# Shaping a nanobody against a tetratricopeptide repeat protein

The binder covers two helical stretches and their connecting loop on a tetratricopeptide repeat-containing protein from Enterobacterales. This surface mixes hydrophobic, polar and charged side chains.

Target sequence: MKKKIDTLREYAMNEDWHTAIKLAASFPRLGNEKIAITRAKEALVRPDFQIQLGRNPDLLLAEGIKALRNKYSF

Starting nanobody sequence: QVQLQESGGGLVQPGGSLRLSCIASGRTSSISFMGWFRQVPGKERTFVSGIRFSENGLYYVNSVKGRFTISRDRAKNTVYLQMNSLKPEDTAVYYCAALDGRTADNYWGQGTQVTVSS

A model of the two together, with the target as the first chain:
């Protein structure tokens, strides 16, 4: 877990948010940010499916990035 | 830092048409997406149509394809939603949304009511 957190921080510092979201979505305890991070990951891997559900992938990604920043103080 | 103002809502009979407009003002230079969501009381907002600015990608939910057309006037920072062949199930409050691609902040208008009723 500490190794993965350090890796996550490096992706966030480099503004590689796509990779950061995919990594964070694999974490076992995401707390209050779980829904936003999970939806952001799904928006990256299945954007057309999210549109069919009435969601927008760009907004979902933005919400996931803000959730990462909030949860880990980036 | 971005303000969105919708207009063009109203009451229309089934089969009718409306044209919604959304004007963005303020710090608009890094907006990467603008589009429309709609909300029926007691339900969450759902995506209707939008434009991703980088590739000028046009997106529609399946229930409005062929009836709604999204477009933009880059010079006016304005996005339009032409809604044709309106049905009672299109009745909702329509919200304009914009995404700042640099900050990941999203912005919403106050909403405009669209009512389709005979």
């Amino acid at each position: 877990m500490k190794k993965k957190i350090d890796t996550l921080r490096e992706y966030a510092m480099n503004e590689d948010w796509h990779t950061a979201i995919k990594l964070a979505a694999s974490f076992p305890r995401l707390g209050n940010e779980k829904i936003a991070i999970t939806r952001a990951k799904e928006a990256l891997v299945r954007p057309d499916f999210q549109i069919q559900l009435g969601r927008n992938p760009d907004l979902l990604l933005a919400e996931g990035i803000k959730a990462l920043r909030n949860k880990y103080s980036f | 830092q971005v303000q969105l103002q919708e207009s063009g809502g109203g009451l229309v009979q089934p089969g009718g048409s409306l044209r919604l407009s959304c004007i963005a003002s303020g710090r608009t230079s890094s907006i990467s997406f603008m589009g429309w969501f709609r909300q029926v009381p007691g339900k969450e907002r759902t995506f209707v149509s939008g434009i991703r600015f980088s590739e000028n990608g046009l997106y529609y939910v399946n229930s409005v394809k062929g009836r709604f057309t999204i477009s933009r006037d880059r010079a006016k920072n304005t996005v339009y939603l032409q809604m044709n062949s309106l049905k009672p199930e299109d009745t909702a409050v329509y919200y304009c949304a914009a995404l700042d691609g640099r900050t990941a902040d999203n912005y919403w208008g106050q909403g405009t009511q669209v009512t389709v009723s005979s």

All structures and binding effects here are predicted by computer, not measured in a laboratory. Each candidate is compared with the template, the best design so far. Mutations are always in the binder, and numbering runs sequentially along each chain, not by an antibody scheme.

## CDR2 and CDR3 at the target's helices

Q: Tyr59 in CDR2 rests against target Ile51. Would Tyr59→Met be preferred over the template?

A: Yes, predicted binding is far better, and this becomes the template. Methionine keeps the Ile51 contact. Its flexible, nonpolar chain may fit there better than a rigid ring.

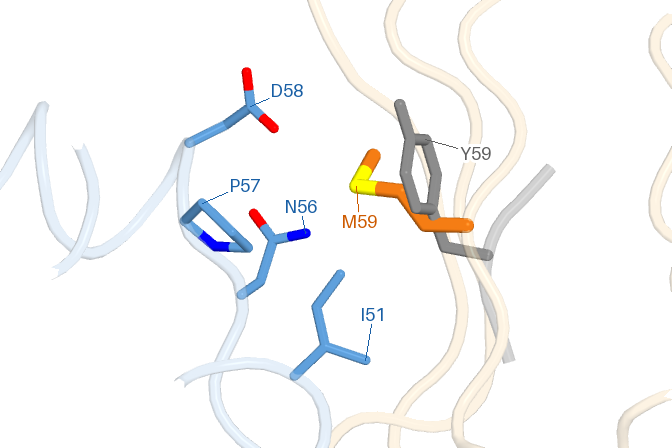
Tyr59→Met near target Ile51, Asn56 and Asp58, with the old side chain gray, the new orange and target residues blue. Throughout, dashed lines are the polar contacts of just the one model drawn; the discussion ignores those that don't recur across predictions.

Q: In CDR3, Arg102 grazes target Arg69, and Asp105 forms a salt bridge with target Lys66. How does Arg102→Ser/Asp105→Leu affect recognition?

A: Predicted recognition suffers greatly, and no reliable pose emerges. Leucine cannot form the salt bridge, a plausible but unisolated cause.

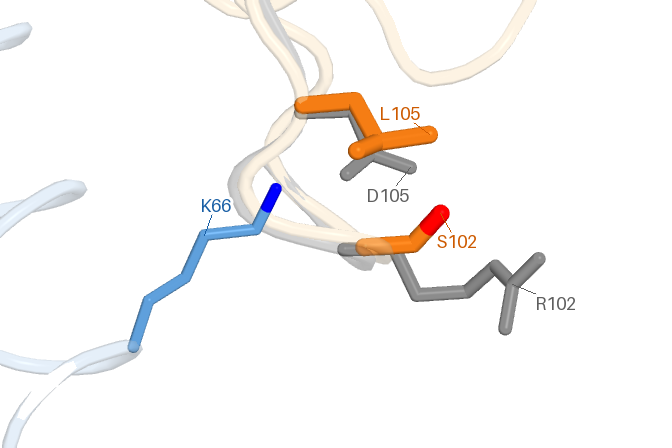
Arg102→Ser/Asp105→Leu near target Lys66, overlaid on the template's pose.

Q: Gly57 has no steady target contact, while Asn106 brushes target Leu59 and Glu63. Is Gly57→Ile/Asn106→Thr favourable?

A: Yes, predicted binding improves, and both mutations join the template. Ile57 makes no steady contact, Thr106 settles against Leu59, and binder Arg52 gains packing with target Asp58. Threonine's methyl group may suit the leucine, though either mutation could be responsible.

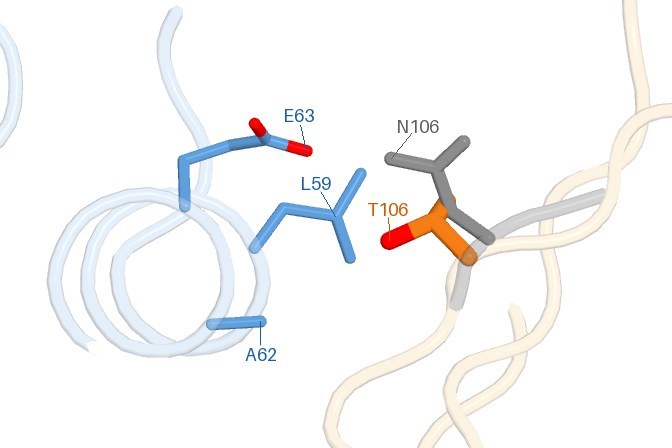
Asn106→Thr near target Leu59, Ala62 and Glu63.

## Around target Asp58 and the neighbouring helix face

Q: Phe33 in CDR1 lies against target Asn56, Asp58 and Leu59, Arg102 skims Arg69, and Asp105 pairs with Lys66. Would Phe33→Val/Arg102→Asn/Asp105→Arg be preferred?

A: No, the template is predicted to bind far better, and the candidate's placement is uncertain. Valine covers less surface, and Arg105 would face a like charge.

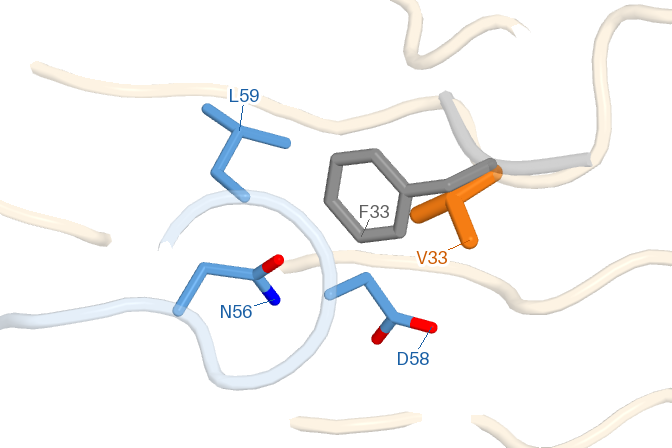
Phe33→Val near target Asn56, Asp58 and Leu59, overlaid on the template's pose.

Q: Arg52 forms a salt bridge with target Asp58, and Thr103 has a backbone hydrogen bond to target Arg69. What does Arg52→Asp/Thr103→Asp do to recognition?

A: Modelled recognition is far worse. Asp52 still touches Asp58, probably turning attraction into repulsion, and Asp103 has no steady contact.

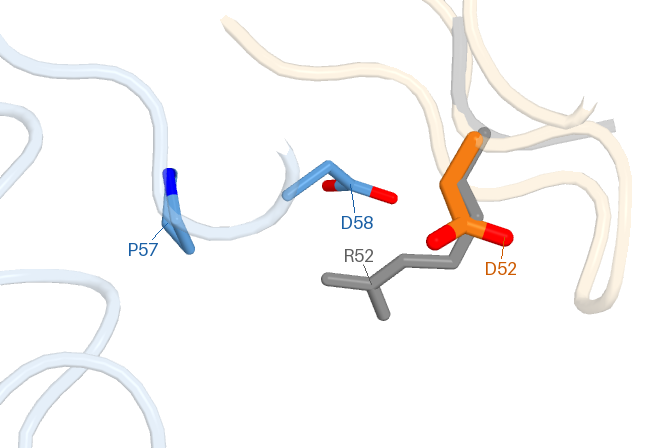
Arg52→Asp near target Pro57 and Asp58.

Q: Phe33 covers target Asn56, Asp58 and Leu59, Thr103 bonds to Arg69, and Ala104 touches Ala62. Is Phe33→Tyr/Thr103→Phe/Ala104→Leu favourable?

A: No, it is predicted to be highly unfavourable, with no dependable pose. Three enlargements together may crowd the interface, but none can be singled out.

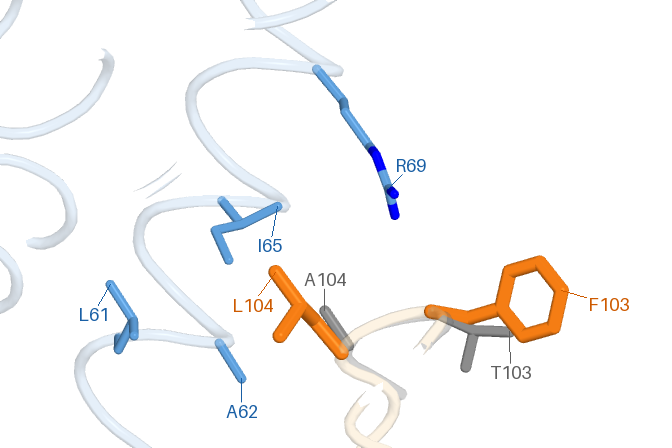
Thr103→Phe/Ala104→Leu near target Ala62, Ile65 and Arg69, overlaid on the template's pose.

Q: Phe33 and Thr106 both touch target Leu59, and Met59 meets target Ile51. Would Phe33→Ser/Met59→Ser/Thr106→Tyr beat the template?

A: No, computed binding is far worse, and the binder cannot be placed reliably. The serines probably remove useful hydrophobic surface, while the tyrosine's part is unclear.

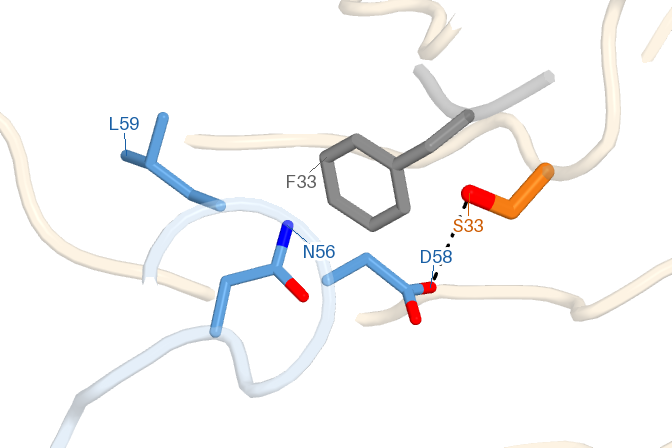
Phe33→Ser near target Asn56, Asp58 and Leu59.

Q: Arg52 and Asp105 pair with target Asp58 and Lys66, and Met59 touches Ile51. How does recognition respond to Arg52→Thr/Met59→Thr/Asp105→Ile?

A: It drops sharply in the prediction, leaving the pose unresolved. Neither salt bridge can form, which likely contributes.

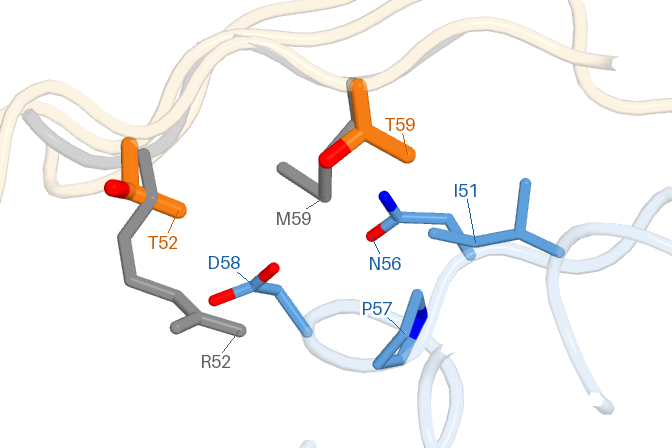
Arg52→Thr/Met59→Thr near target Ile51 and Asp58, overlaid on the template's pose.

Q: Phe33 contacts target Asn56, Asp58 and Leu59, and Met59 contacts Ile51. Is Phe33→Tyr/Met59→Gln a favourable change?

A: No, predicted binding is far worse. Both positions keep their contacts and add hydrogen bonds, Tyr33 to Asn56 and Gln59 to Asn56 and Asp58, while binder Arg52 loses its packing against Asp58. The new bonds may not repay the cost of stripping water from polar groups.

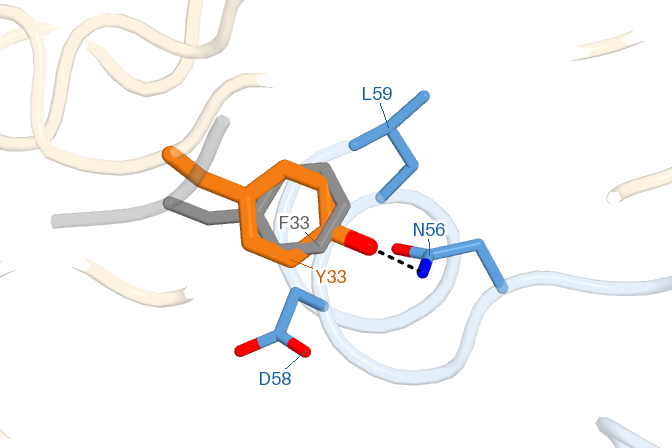
Phe33→Tyr near target Asn56, Asp58 and Leu59.

## The CDR1 rim and the surface around target Ala62

Q: Ile31 makes no steady contact with the target. Would Ile31→Thr be preferred?

A: No, predicted binding is about the same, so the template keeps isoleucine. Threonine makes no steady contact either, which probably explains the tie.

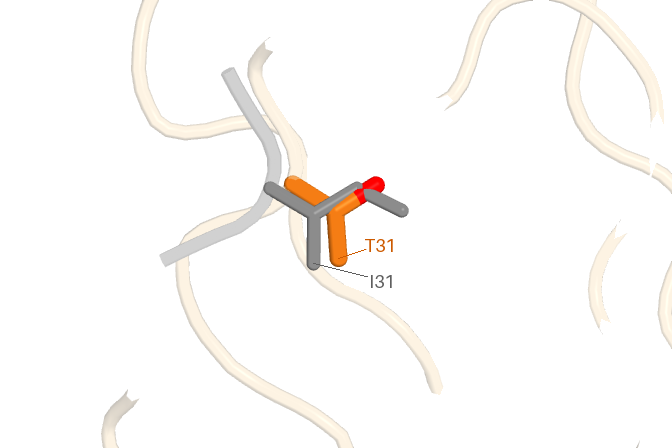
Ile31→Thr, with no target residue close enough to draw.

Q: Ala104 sits against target Ala62, and Thr106 against target Leu59. What is the effect of Ala104→Gln/Thr106→Glu on recognition?

A: Predicted recognition suffers badly, without a trustworthy pose. Both mutations bring long polar side chains to nonpolar partners, and Glu106 may also be repelled by target Glu63.

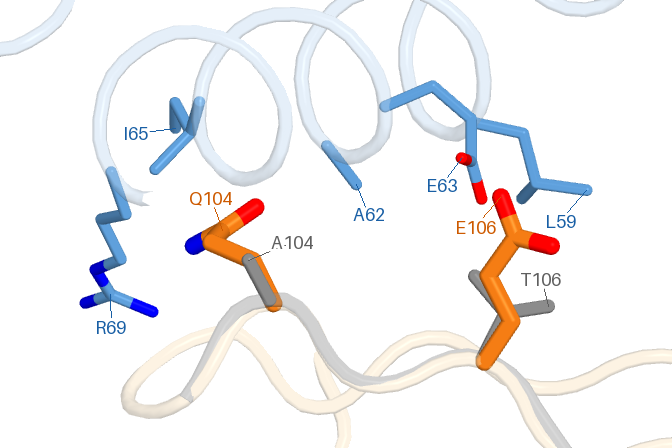
Ala104→Gln/Thr106→Glu near target Leu59, Ala62 and Glu63, overlaid on the template's pose.

Q: Is Ala104→Glu, alone at that contact with target Ala62, favourable?

A: No, this one mutation makes predicted binding far worse and the pose uncertain. Although target Lys66 and Arg69 are nearby, the spot beside Ala62 and Ile65 seems too hydrophobic for a carboxylate.

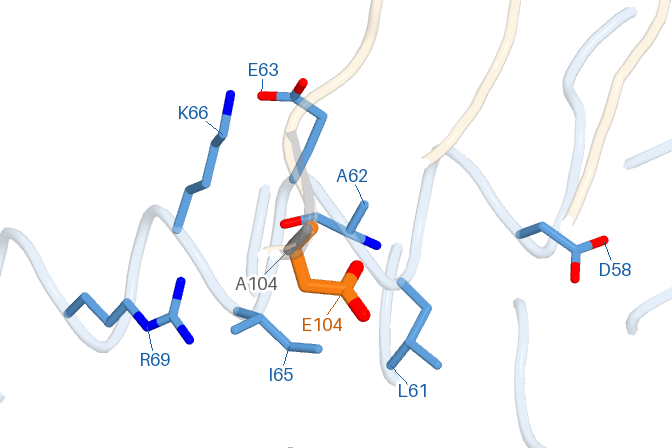
Ala104→Glu near target Ala62, Ile65, Lys66 and Arg69, overlaid on the template's pose.

## The face from target Ile51 to Arg69

Q: Phe33 and Arg52 both touch target Asp58, the arginine through a salt bridge. Would Phe33→Trp/Arg52→Tyr be preferred?

A: No, the prediction strongly favours the template and leaves this candidate's position in doubt. The charge pair is removed, and two larger rings may compete for room.

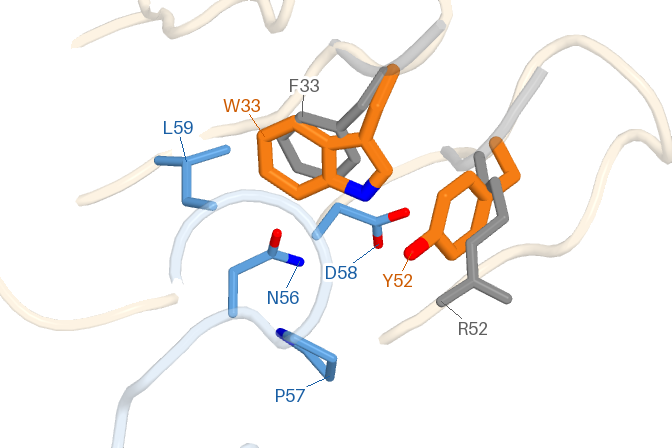
Phe33→Trp/Arg52→Tyr near target Asn56, Asp58 and Leu59, overlaid on the template's pose.

Q: Phe33 and Arg52 meet target Asp58, and Met59 meets Ile51. How does Phe33→Gln/Arg52→Asn/Met59→Ile affect recognition?

A: Computed recognition falls steeply, with no settled pose. Neutral amides probably replace neither the ring's packing nor the arginine's charge. Isoleucine's effect cannot be separated.

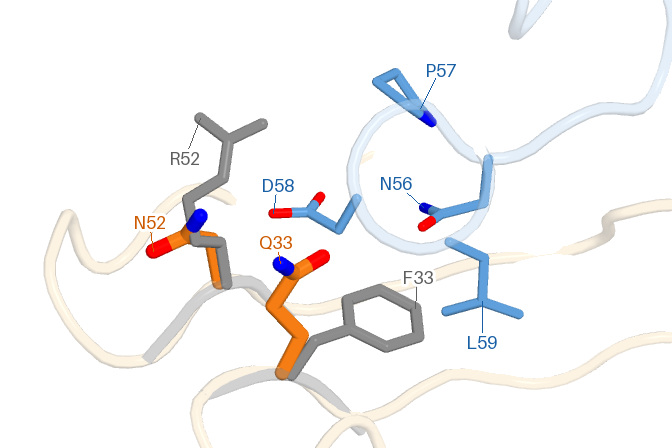
Phe33→Gln/Arg52→Asn near target Asn56, Asp58 and Leu59, overlaid on the template's pose.

Q: Arg52 pairs with target Asp58, Leu99 lies against Asp58 and Ala62, and Thr103 bonds to Arg69. Is Arg52→Tyr/Leu99→Lys/Thr103→Val favourable?

A: No, it is modelled as far worse, and no convincing pose appears. Losing the salt bridge and burying a lysine could both hurt.

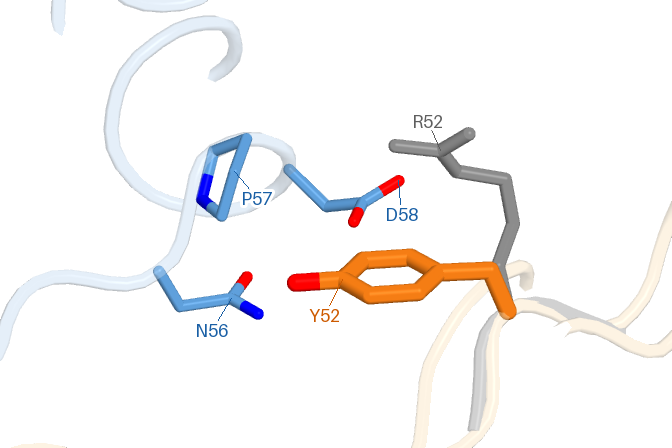
Arg52→Tyr near target Asn56, Pro57 and Asp58, overlaid on the template's pose.

Q: Glu55 has no steady target contact, Ala104 touches target Ala62, and Asp105 pairs with Lys66. Would Glu55→Asp/Ala104→Leu/Asp105→Glu be preferred?

A: Yes, it is predicted to bind better, and all three mutations enter the template. Leu104 spreads over Ala62, Ile65 and Lys66, with a backbone hydrogen bond to Lys66. Glu105 keeps the salt bridge, and Asp55 has no steady contact. Binder Leu99 regains contact with target Leu59, while Thr103 loses its bond to Arg69.

Wider hydrophobic coverage with the charge preserved may explain the gain, but no mutation is isolated. Leu104 also appeared in a much poorer candidate, so its partners evidently matter.

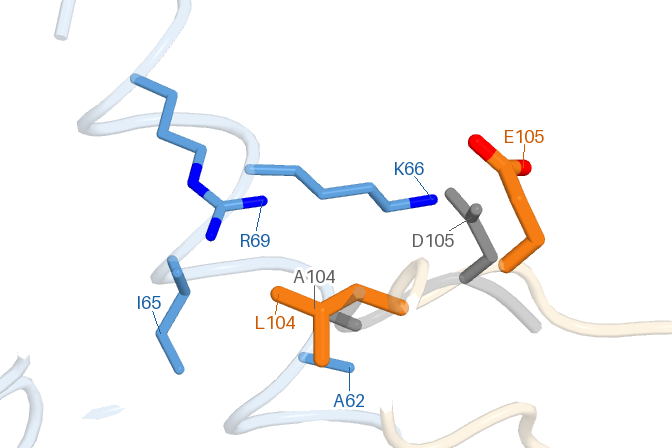
Ala104→Leu/Asp105→Glu near target Ala62, Ile65, Lys66 and Arg69.

Q: Phe33 covers target Asn56, Asp58 and Leu59, and Met59 touches Ile51. What does Phe33→Pro/Met59→Lys do to recognition?

A: Predicted recognition is far poorer, and the pose is unreliable. Proline may distort the backbone as well as removing the aromatic ring, and lysine brings charge to a hydrophobic contact.

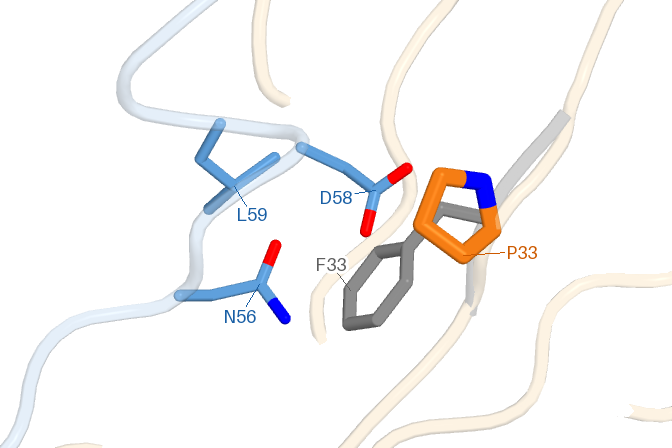
Phe33→Pro near target Asn56, Asp58 and Leu59, overlaid on the template's pose.

## What this target wants from a binder

The best design carries Glu55→Asp/Gly57→Ile/Tyr59→Met/Ala104→Leu/Asp105→Glu/Asn106→Thr. It is predicted to bind far better than the start, with a confidently modelled interface.

Final nanobody sequence: QVQLQESGGGLVQPGGSLRLSCIASGRTSSISFMGWFRQVPGKERTFVSGIRFSDNILMYVNSVKGRFTISRDRAKNTVYLQMNSLKPEDTAVYYCAALDGRTLETYWGQGTQVTVSS

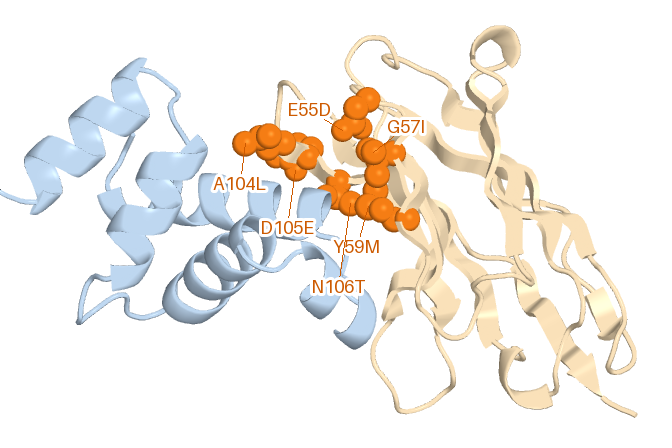
The final complex, with the target pale blue, the binder pale orange and side chains that differ from the start as orange spheres.

The predictions favour a largely hydrophobic centre, with binder Phe33, Phe37, Leu99, Thr106 and Trp108 around target Leu59. Framework Phe47, never mutated, covers target Ile51 and the Gly54 to Asn56 loop, forming a backbone hydrogen bond with Gly54. Binder Met59 against Ile51 is the only gain traced to a single mutation. Position 104 appears to suit a nonpolar side chain, with leucine reaching target Ile65.

They also favour two charge pairs: binder Arg52 with target Asp58, and an acid at binder position 105 with target Lys66.

The clearest thing to avoid is glutamate at 104. Every candidate that replaces Phe33, Arg52 or Met59, or removes the acid at 105, also has far worse predicted binding, although each carries several mutations. Extra hydrogen bonds do not guarantee a better prediction on this surface.